Biochemist: The target is 30S ribosomal protein S8 from Candidatus Parvarchaeota.

Target sequence: MTDQVSNALNVIFTSKISAKKECIITPMSNFILKILDIMNKGGYIDKYEVINDARGGFIKVTMNENLNKCKSIRPRLPVKINEIQKYEERFLPAIGFGMLIISTSKGLMTNAEARQNGIGGNLIAYVY

Starting nanobody: EVQLVESGGGLVQAGGSLRLSCVASGITVEDANLAWYRQPPGNERDWVATIVLSSRSYADSVKGRFTVSRDNAKNTLYLQMNSLEPEDTATYYCWDHDNKIWGQGTLVTVSS

Modelled complex:
């Protein structure tokens, strides 16, 4: 079940539409933290901070202007290295614009990183 | 097995600085979700700082004075504590969030 990923990305997108400066993601998981780290390194959010409290912690995401859309891809679609372009065209608005987040045997990475590593995986999300 | 061993505690005067170390074994600190907590005498453990991936976060009471960092080559987590105050007196623990493992703690005493 990928409800946590879908919920987290929906909160971020809704916060972007509402022009909020920050949003809160709960519950925290390593999978969600890795997705946020990829989005941060891609420039789609300013930062994310893990706040540990007595209730198990939460993530504070600082928004910026670069994010237009993010969404979980359901179902998790397997993708071979030679199929990445097909899914870029399906989910992203233009060639070379945005990114796909792919779960591979080497961990979560972008479509560009998957190409560099010559590996495929399962589609998790798109961001642009 | 996962082990966390803190060191670097001691007695320091108010306004002073101290760097705590937490040497890890059984995990790779580069990949880990690690935190510092502290337990003042007679009180519960309070969160101090977290380091995970590229994120660094701090409790409000220590922001601007404490810095969390790591040295991946030494598999060690650090807490740099500057501008120490008597209220910072506590036993400091490192915490591995994923494995639910505490270190043994290191005592920091800040005298006025």
């Amino acid at each position: 079940m990928t409800d946590q990923v879908s919920n987290a990305l929906n909160v971020i997108f809704t916060s972007k539409i509402s022009a909020k400066k920050e949003c809160i993601i709960t519950p925290m998981s390593n999978f969600i933290l890795k997705i946020l780290d990829i989005m941060n390194k891609g420039g789609y959010i300013d930062k994310y901070e893990v706040i540990n409290d007595a209730r198990g912690g939460f993530i504070k995401v600082t928004m910026n202007e670069n994010l237009n859309k993010c969404k979980s891809i359901r179902p998790r679609l397997p993708v071979k290295i030679n199929e990445i372009q097909k899914y870029e065209e399906r989910f992203l608005p233009a060639i070379g614009f945005g990114m796909l987040i792919i779960s591979t045997s080497k961990g979560l990475m972008t479509n560009a990183e998957a190409r560099q590593n010559g590996i495929g995986g399962n589609l998790i999300a798109y961001v642009y | 097995e996962v082990q966390l061993v803190e060191s670097g505690g001691g007695l320091v005067q108010a306004g002073g600085s101290l760097r705590l170390s937490c040497v890890a074994s059984g995990i790779t600190v580069e990949d880990a979700n690690l935190a510092w907590y502290r337990q003042p005498p007679g009180n519960e453990r309070d969160w101090v700082a977290t380091i995970v991936l590229s994120s660094r976060s701090y409790a409000d009471s220590v922001k601007g004075r404490f810095t969390v960092s790591r040295d991946n080559a030494k598999n060690t987590l650090y807490l740099q504590m500057n501008s120490l105050e008597p209220e910072d007196t506590a036993t400091y623990y490192c915490w591995d969030h994923d494995n639910k493992i505490w270190g043994q703690g290191t005592l920091v005493t800040v005298s006025s």

Structural biologist: All the structures and binding outcomes we discuss come from computation, and none has been measured.

Biochemist: Numbering sequentially along each chain, the first step is p.Ser55Gly in the nanobody's CDR2. What does that serine touch?

Structural biologist: It lies against the target's Tyr48, in a strand, and hydrogen bonds to its backbone. The change is predicted to weaken binding greatly, leaving no reliable placement on the target. Glycine removes the hydroxyl and loosens the loop, and either could be responsible. The starting design remains the parent, our best so far.

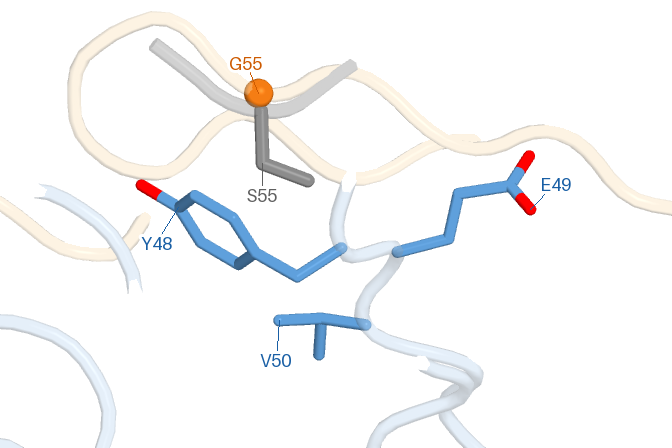
The p.Ser55Gly change overlaid on the parent's pose near target Tyr48, Glu49 and Val50, with the old side chain gray, the new orange and the target's residues blue. Only one of the repeated predictions is pictured each time, with dashes for its possible hydrogen bonds; some don't hold up in repeat predictions, and the text doesn't count them.

Biochemist: What about p.Ser57Arg, also in CDR2?

Structural biologist: Ser57 rests on the target's Glu49 and hydrogen bonds to the backbone of Val50. Arginine is expected to reduce affinity sharply, and the docking becomes uncertain. Pairing with the glutamate sounds attractive, but such a long side chain probably cannot reproduce serine's close approach to the strand.

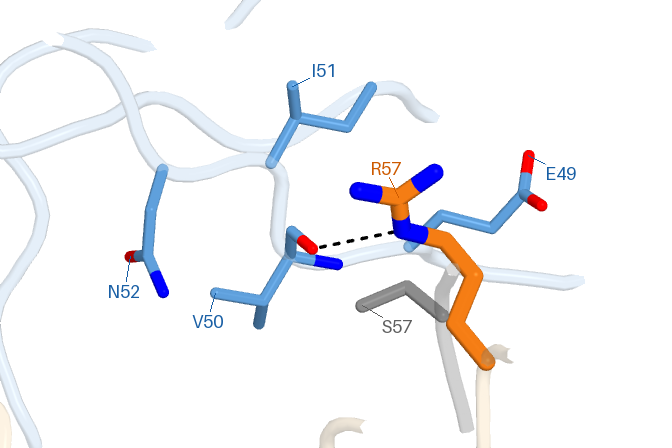
The p.Ser57Arg change beside target Glu49, Val50, Ile51 and Asn52.

Biochemist: How does p.Leu53Gln fare?

Structural biologist: This CDR2 leucine sits against Leu33, Lys34 and Asp37 on a target helix. A large drop in affinity is expected, with no dependable pose. Although two of those neighbors are charged, leucine probably uses their hydrocarbon portions along with Leu33, a surface less suited to an amide.

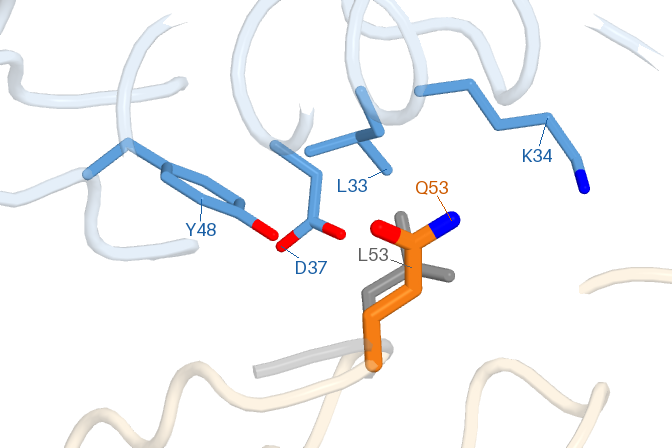
The p.Leu53Gln change overlaid on the parent's pose near target Leu33, Lys34, Asp37 and Tyr48.

Biochemist: Next is p.Asp31Pro, in CDR1.

Structural biologist: Asp31 has no consistent contact with the target. The change is predicted to strengthen binding, and this variant becomes the parent. Proline makes no consistent contact either, so the contacts don't explain the gain. Stiffening the loop or removing a negative charge might help.

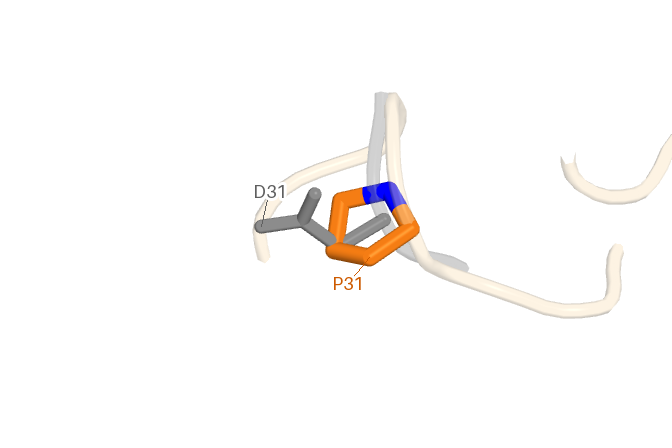
The p.Asp31Pro change, with no target residue close enough to draw.

Biochemist: And p.Thr50His, in CDR2?

Structural biologist: The nanobody's Thr50 touches the target's Val50 and hydrogen bonds to Asn52, in the loop just past the strand. Histidine is expected to enhance affinity, so it joins Pro31 in the parent. Its partners are the same as threonine's. The ring may cover the valine better while its nitrogens preserve the hydrogen bond.

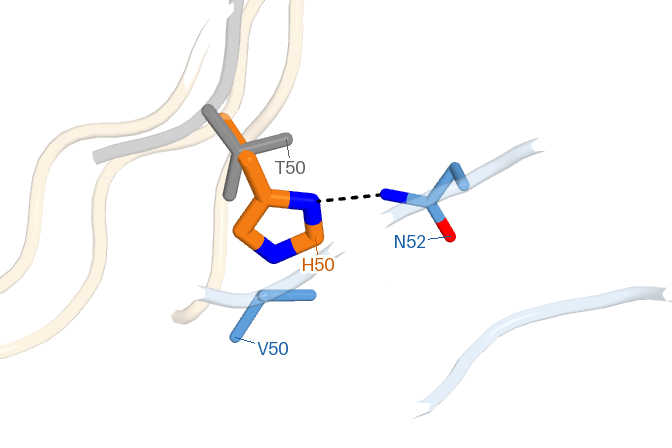
The p.Thr50His change beside target Val50 and Asn52.

Biochemist: What happens with p.Asn33His in CDR1?

Structural biologist: In the current parent, Asn33 hydrogen bonds to Asn30 on the target helix. This change is predicted to weaken binding and is not kept. Histidine only grazes the target's Met28, Asn30, Leu33, Val50 and Asp53. The nanobody also loses the bond from His50 to target Asn52 and the contact from His97 to target Met28. The rigid ring seems to fit poorly and disturb its neighbors.

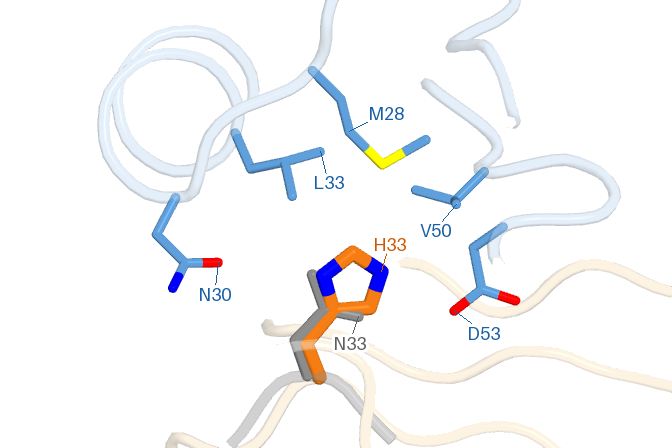
The p.Asn33His change among target Met28, Asn30, Leu33, Val50 and Asp53.

Biochemist: Then comes p.His50Phe.

Structural biologist: The nanobody's His50 contacts target Val50 and hydrogen bonds to Asn52. Phenylalanine is expected to reduce affinity substantially, and no convincing complex emerges. It offers a ring but cannot make that hydrogen bond. Threonine and histidine both can, which suggests that a polar group matters here.

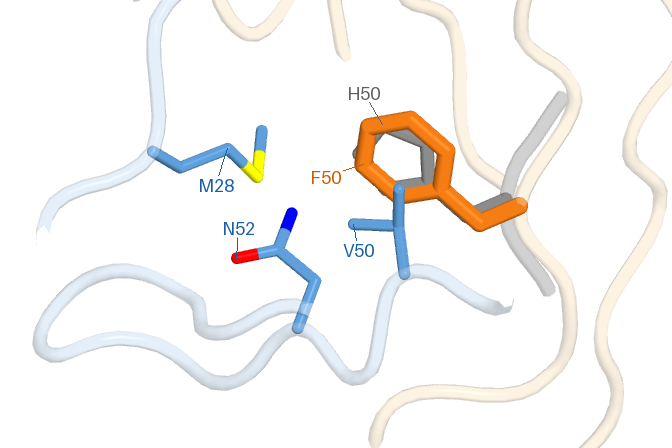
The p.His50Phe change near target Met28, Val50 and Asn52.

Biochemist: What does p.Leu53Asp do?

Structural biologist: It replaces the leucine lying on target Leu33, Lys34 and Asp37. The prediction is much weaker binding, without a settled pose. Aspartate gives up hydrophobic surface and would bring a negative charge close to Asp37, which the nearby lysine apparently cannot offset.

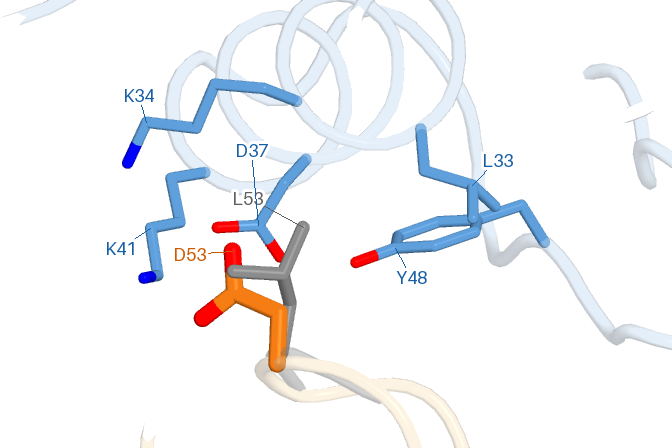
The p.Leu53Asp change overlaid on the parent's pose near target Leu33, Lys34, Asp37, Lys41 and Tyr48.

Biochemist: The next step combines p.Val29Leu and p.Asn33Gln in CDR1 with p.Asn99Arg in CDR3.

Structural biologist: Of those nanobody residues, only Asn33 has a steady contact, its hydrogen bond to target Asn30. Together the changes are expected to enhance affinity, and all three enter the parent. Gln33 keeps that bond, adds another to the backbone of target Met28 and leans on target Leu33. Leu29 and Arg99 make no lasting contact. Glutamine's extra reach and flexibility could explain why it fits where histidine does not, but no variant isolates it, so the gain belongs to the set.

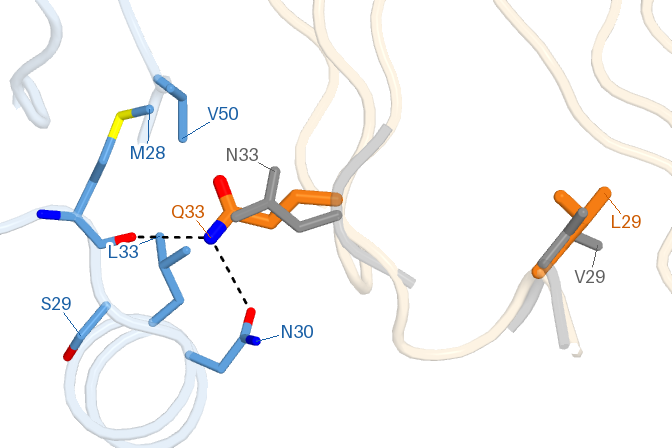
The p.Asn33Gln and p.Val29Leu changes with target Met28, Ser29, Asn30, Leu33 and Val50.

Biochemist: How does this parent respond to p.Ser57Gly?

Structural biologist: Ser57 still touches target Glu49 and bonds to the Val50 backbone. Glycine is predicted to weaken binding severely, with no trustworthy arrangement of the two proteins. Since removing the side chain also hurts, excess bulk cannot be the only concern at this position. The serine itself probably helps anchor the loop.

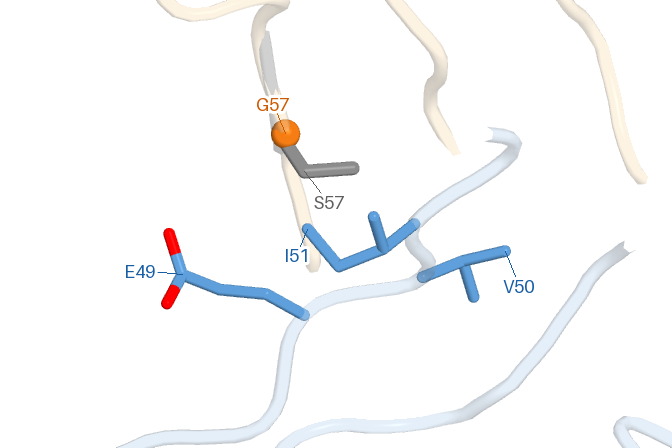
The p.Ser57Gly change overlaid on the parent's pose near target Glu49, Val50 and Ile51.

Biochemist: And p.Ser57Arg, now in this background?

Structural biologist: It replaces the same serine against target Glu49 and Val50. Again affinity is expected to fall steeply, and the pose is unresolved. The changes gained elsewhere do not seem to make room for arginine along the strand.

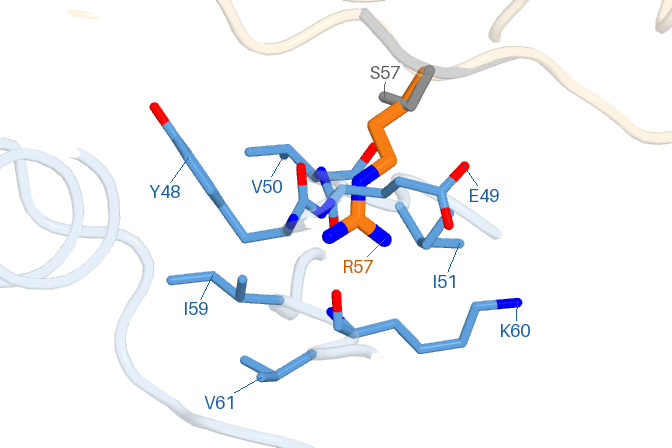
The p.Ser57Arg change overlaid on the parent's pose, with target residues including Tyr48, Glu49, Val50 and Ile51.

Biochemist: What about p.Pro31Ala, p.Ser54Tyr and p.Ser55Thr together?

Structural biologist: In this parent, Pro31 just brushes target Asn30. Ser54 hydrogen bonds to target Asp37 and Tyr48, bridging helix and strand, while Ser55 holds Tyr48 and its backbone. The combination is predicted to weaken binding greatly, and the nanobody has no clear position. Tyrosine might crowd the bridge, threonine's methyl might interfere, or alanine might undo proline's benefit. We cannot separate those effects.

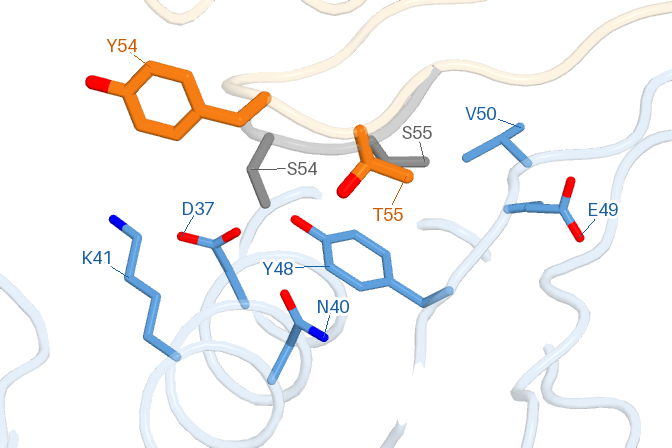
The p.Ser54Tyr and p.Ser55Thr changes overlaid on the parent's pose, with target residues including Asp37, Asn40 and Tyr48.

Biochemist: What follows from p.Ser54Gly alone?

Structural biologist: That serine supplies the bonds to target Asp37 and Tyr48. Glycine is expected to reduce affinity markedly, with no credible docking. This isolates the position and suggests that a small hydroxyl side chain matters where helix and strand meet, though added loop flexibility could contribute too.

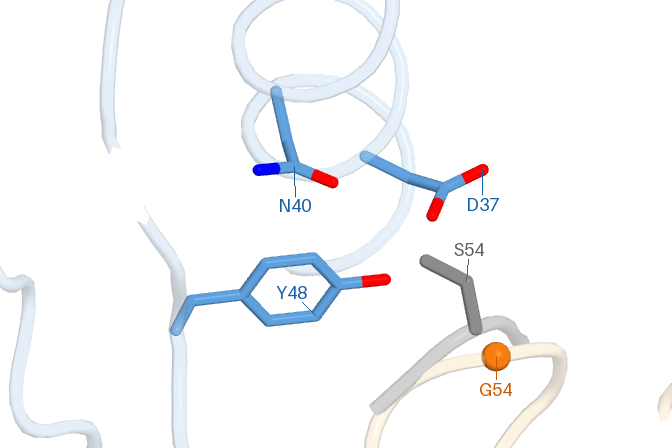
The p.Ser54Gly change overlaid on the parent's pose near target Asp37, Asn40 and Tyr48.

Biochemist: Now p.Leu53Asp is applied to the current parent.

Structural biologist: Leu53 retains its contacts with target Leu33, Lys34 and Asp37 in that parent. Aspartate is once more predicted to weaken binding drastically, leaving the placement in doubt. The same result in two backgrounds supports a local mismatch between a carboxylate and this face of the helix.

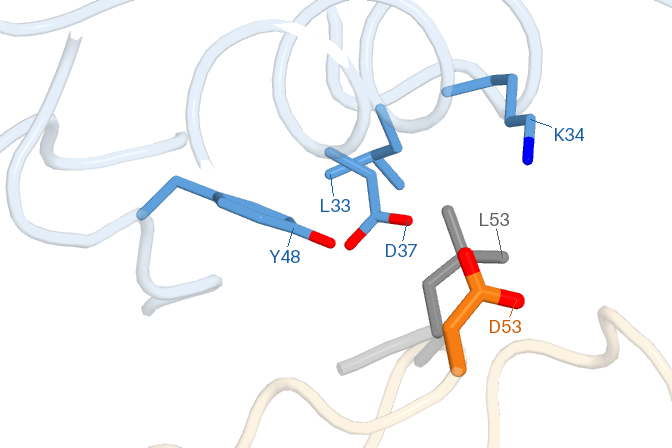
The p.Leu53Asp change overlaid on the parent's pose near target Leu33, Lys34, Asp37 and Tyr48.

Biochemist: And p.Leu53Val?

Structural biologist: This swaps the leucine on those three helix residues for another hydrophobic side chain. A large loss of affinity is expected, and no pose is well supported. Valine is shorter and branches closer to the backbone. Taken with glutamine and aspartate, it suggests that the site needs leucine's reach and shape as well as its nonpolar character.

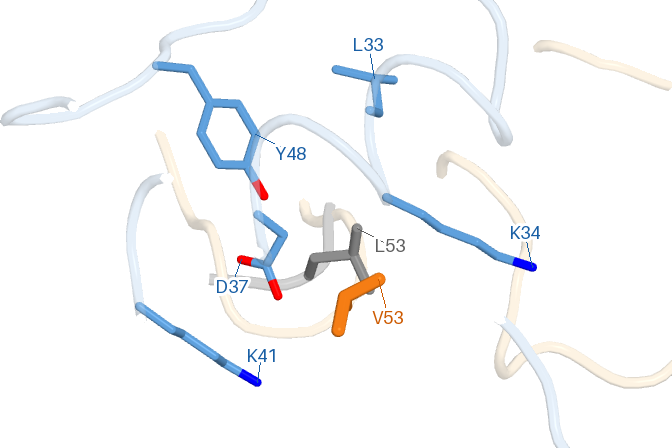
The p.Leu53Val change beside target Leu33, Lys34, Asp37, Lys41 and Tyr48.

Biochemist: How about p.Leu53Gln, p.Ser54Pro and p.Ser57Asp in one step?

Structural biologist: On the target, Leu53 covers the helix, Ser54 links Asp37 and Tyr48, and Ser57 meets Glu49 and Val50. The trio is predicted to weaken binding heavily, with no reliable complex. Glutamine is already unfavorable alone in the starting design, proline lacks a hydroxyl, and aspartate would approach Glu49's like charge. Each is a plausible cause, but their shares are unknown.

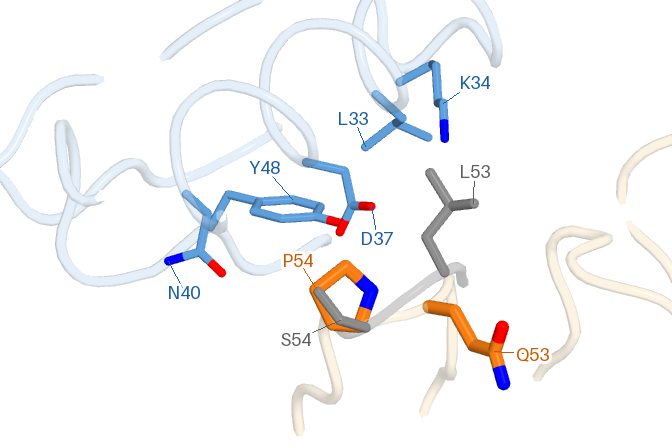
The p.Leu53Gln and p.Ser54Pro changes overlaid on the parent's pose near target Leu33, Lys34, Asp37, Asn40 and Tyr48.

Biochemist: What does p.Ser57Ala give?

Structural biologist: It removes only the hydroxyl from the serine that touches target Glu49 and bonds to the Val50 backbone. Affinity is expected to be greatly reduced. Alanine makes just a glancing contact with Val50, and the nanobody's Ser54 loses its bond to target Tyr48. With glycine and arginine also unfavorable, the likely requirement is a hydroxyl on a short side chain, which may hold the rest of CDR2 in register.

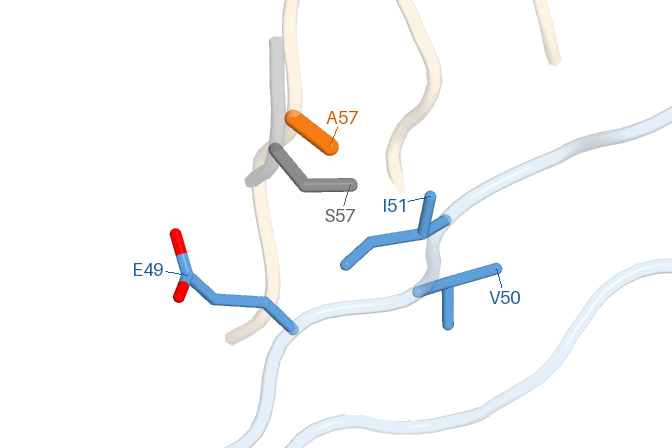
The p.Ser57Ala change beside target Glu49, Val50 and Ile51.

Biochemist: And p.Asp98Tyr in CDR3?

Structural biologist: Asp98 hydrogen bonds to the target's Asn30. Tyrosine is predicted to weaken binding by a wide margin, and the binding mode becomes uncertain. A bulky ring probably cannot put a hydrogen bond acceptor where the short carboxylate does. The parent stays unchanged.

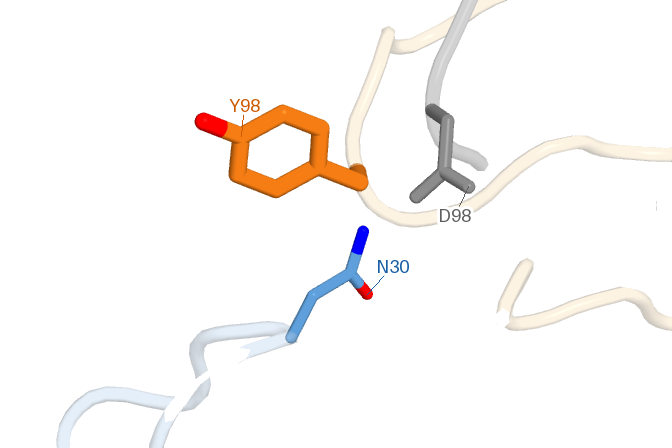
The p.Asp98Tyr change beside target Asn30.

Biochemist: Which design is best overall?

Structural biologist: The one carrying p.Val29Leu, p.Asp31Pro, p.Asn33Gln, p.Thr50His and p.Asn99Arg. It is predicted to bind far more strongly than the start, and its modelled interface is confident.

Final nanobody: EVQLVESGGGLVQAGGSLRLSCVASGITLEPAQLAWYRQPPGNERDWVAHIVLSSRSYADSVKGRFTVSRDNAKNTLYLQMNSLEPEDTATYYCWDHDRKIWGQGTLVTVSS

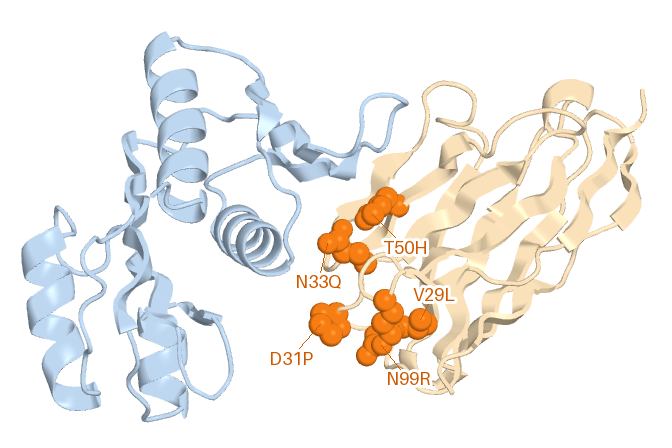
The whole final complex, with the target pale blue, the nanobody pale orange and the side chains that differ from the start as orange spheres.

Biochemist: So what does this target want from a binder?

Structural biologist: The predictions favor a closely fitted CDR2 spanning the target's helix and strand. The nanobody's Leu53 supplies hydrophobic reach to the helix, and its serines at 54, 55 and 57 supply short hydrogen bonds to target Asp37, Tyr48 and the strand backbone. At nanobody position 50, histidine is preferred, touching target Val50 while bonding to Asn52.

Around target Asn30, they favor the nanobody's Asp98 and a flexible amide at its position 33, with glutamine appearing alongside Leu29 and Arg99. Pro31 is favored despite little direct contact. The nanobody's framework Trp47 rests on target Ile51 and Asn52, its Val52 on target Leu33 and its His97 on target Met28, but no step varies those three.

In the nanobody, the predictions argue against glycine at any of the three serines, alanine or arginine at 57, and polar or shorter residues at 53. They also disfavor histidine at 33, phenylalanine at 50 and tyrosine at 98, where a ring seems to cost a well-placed hydrogen bond.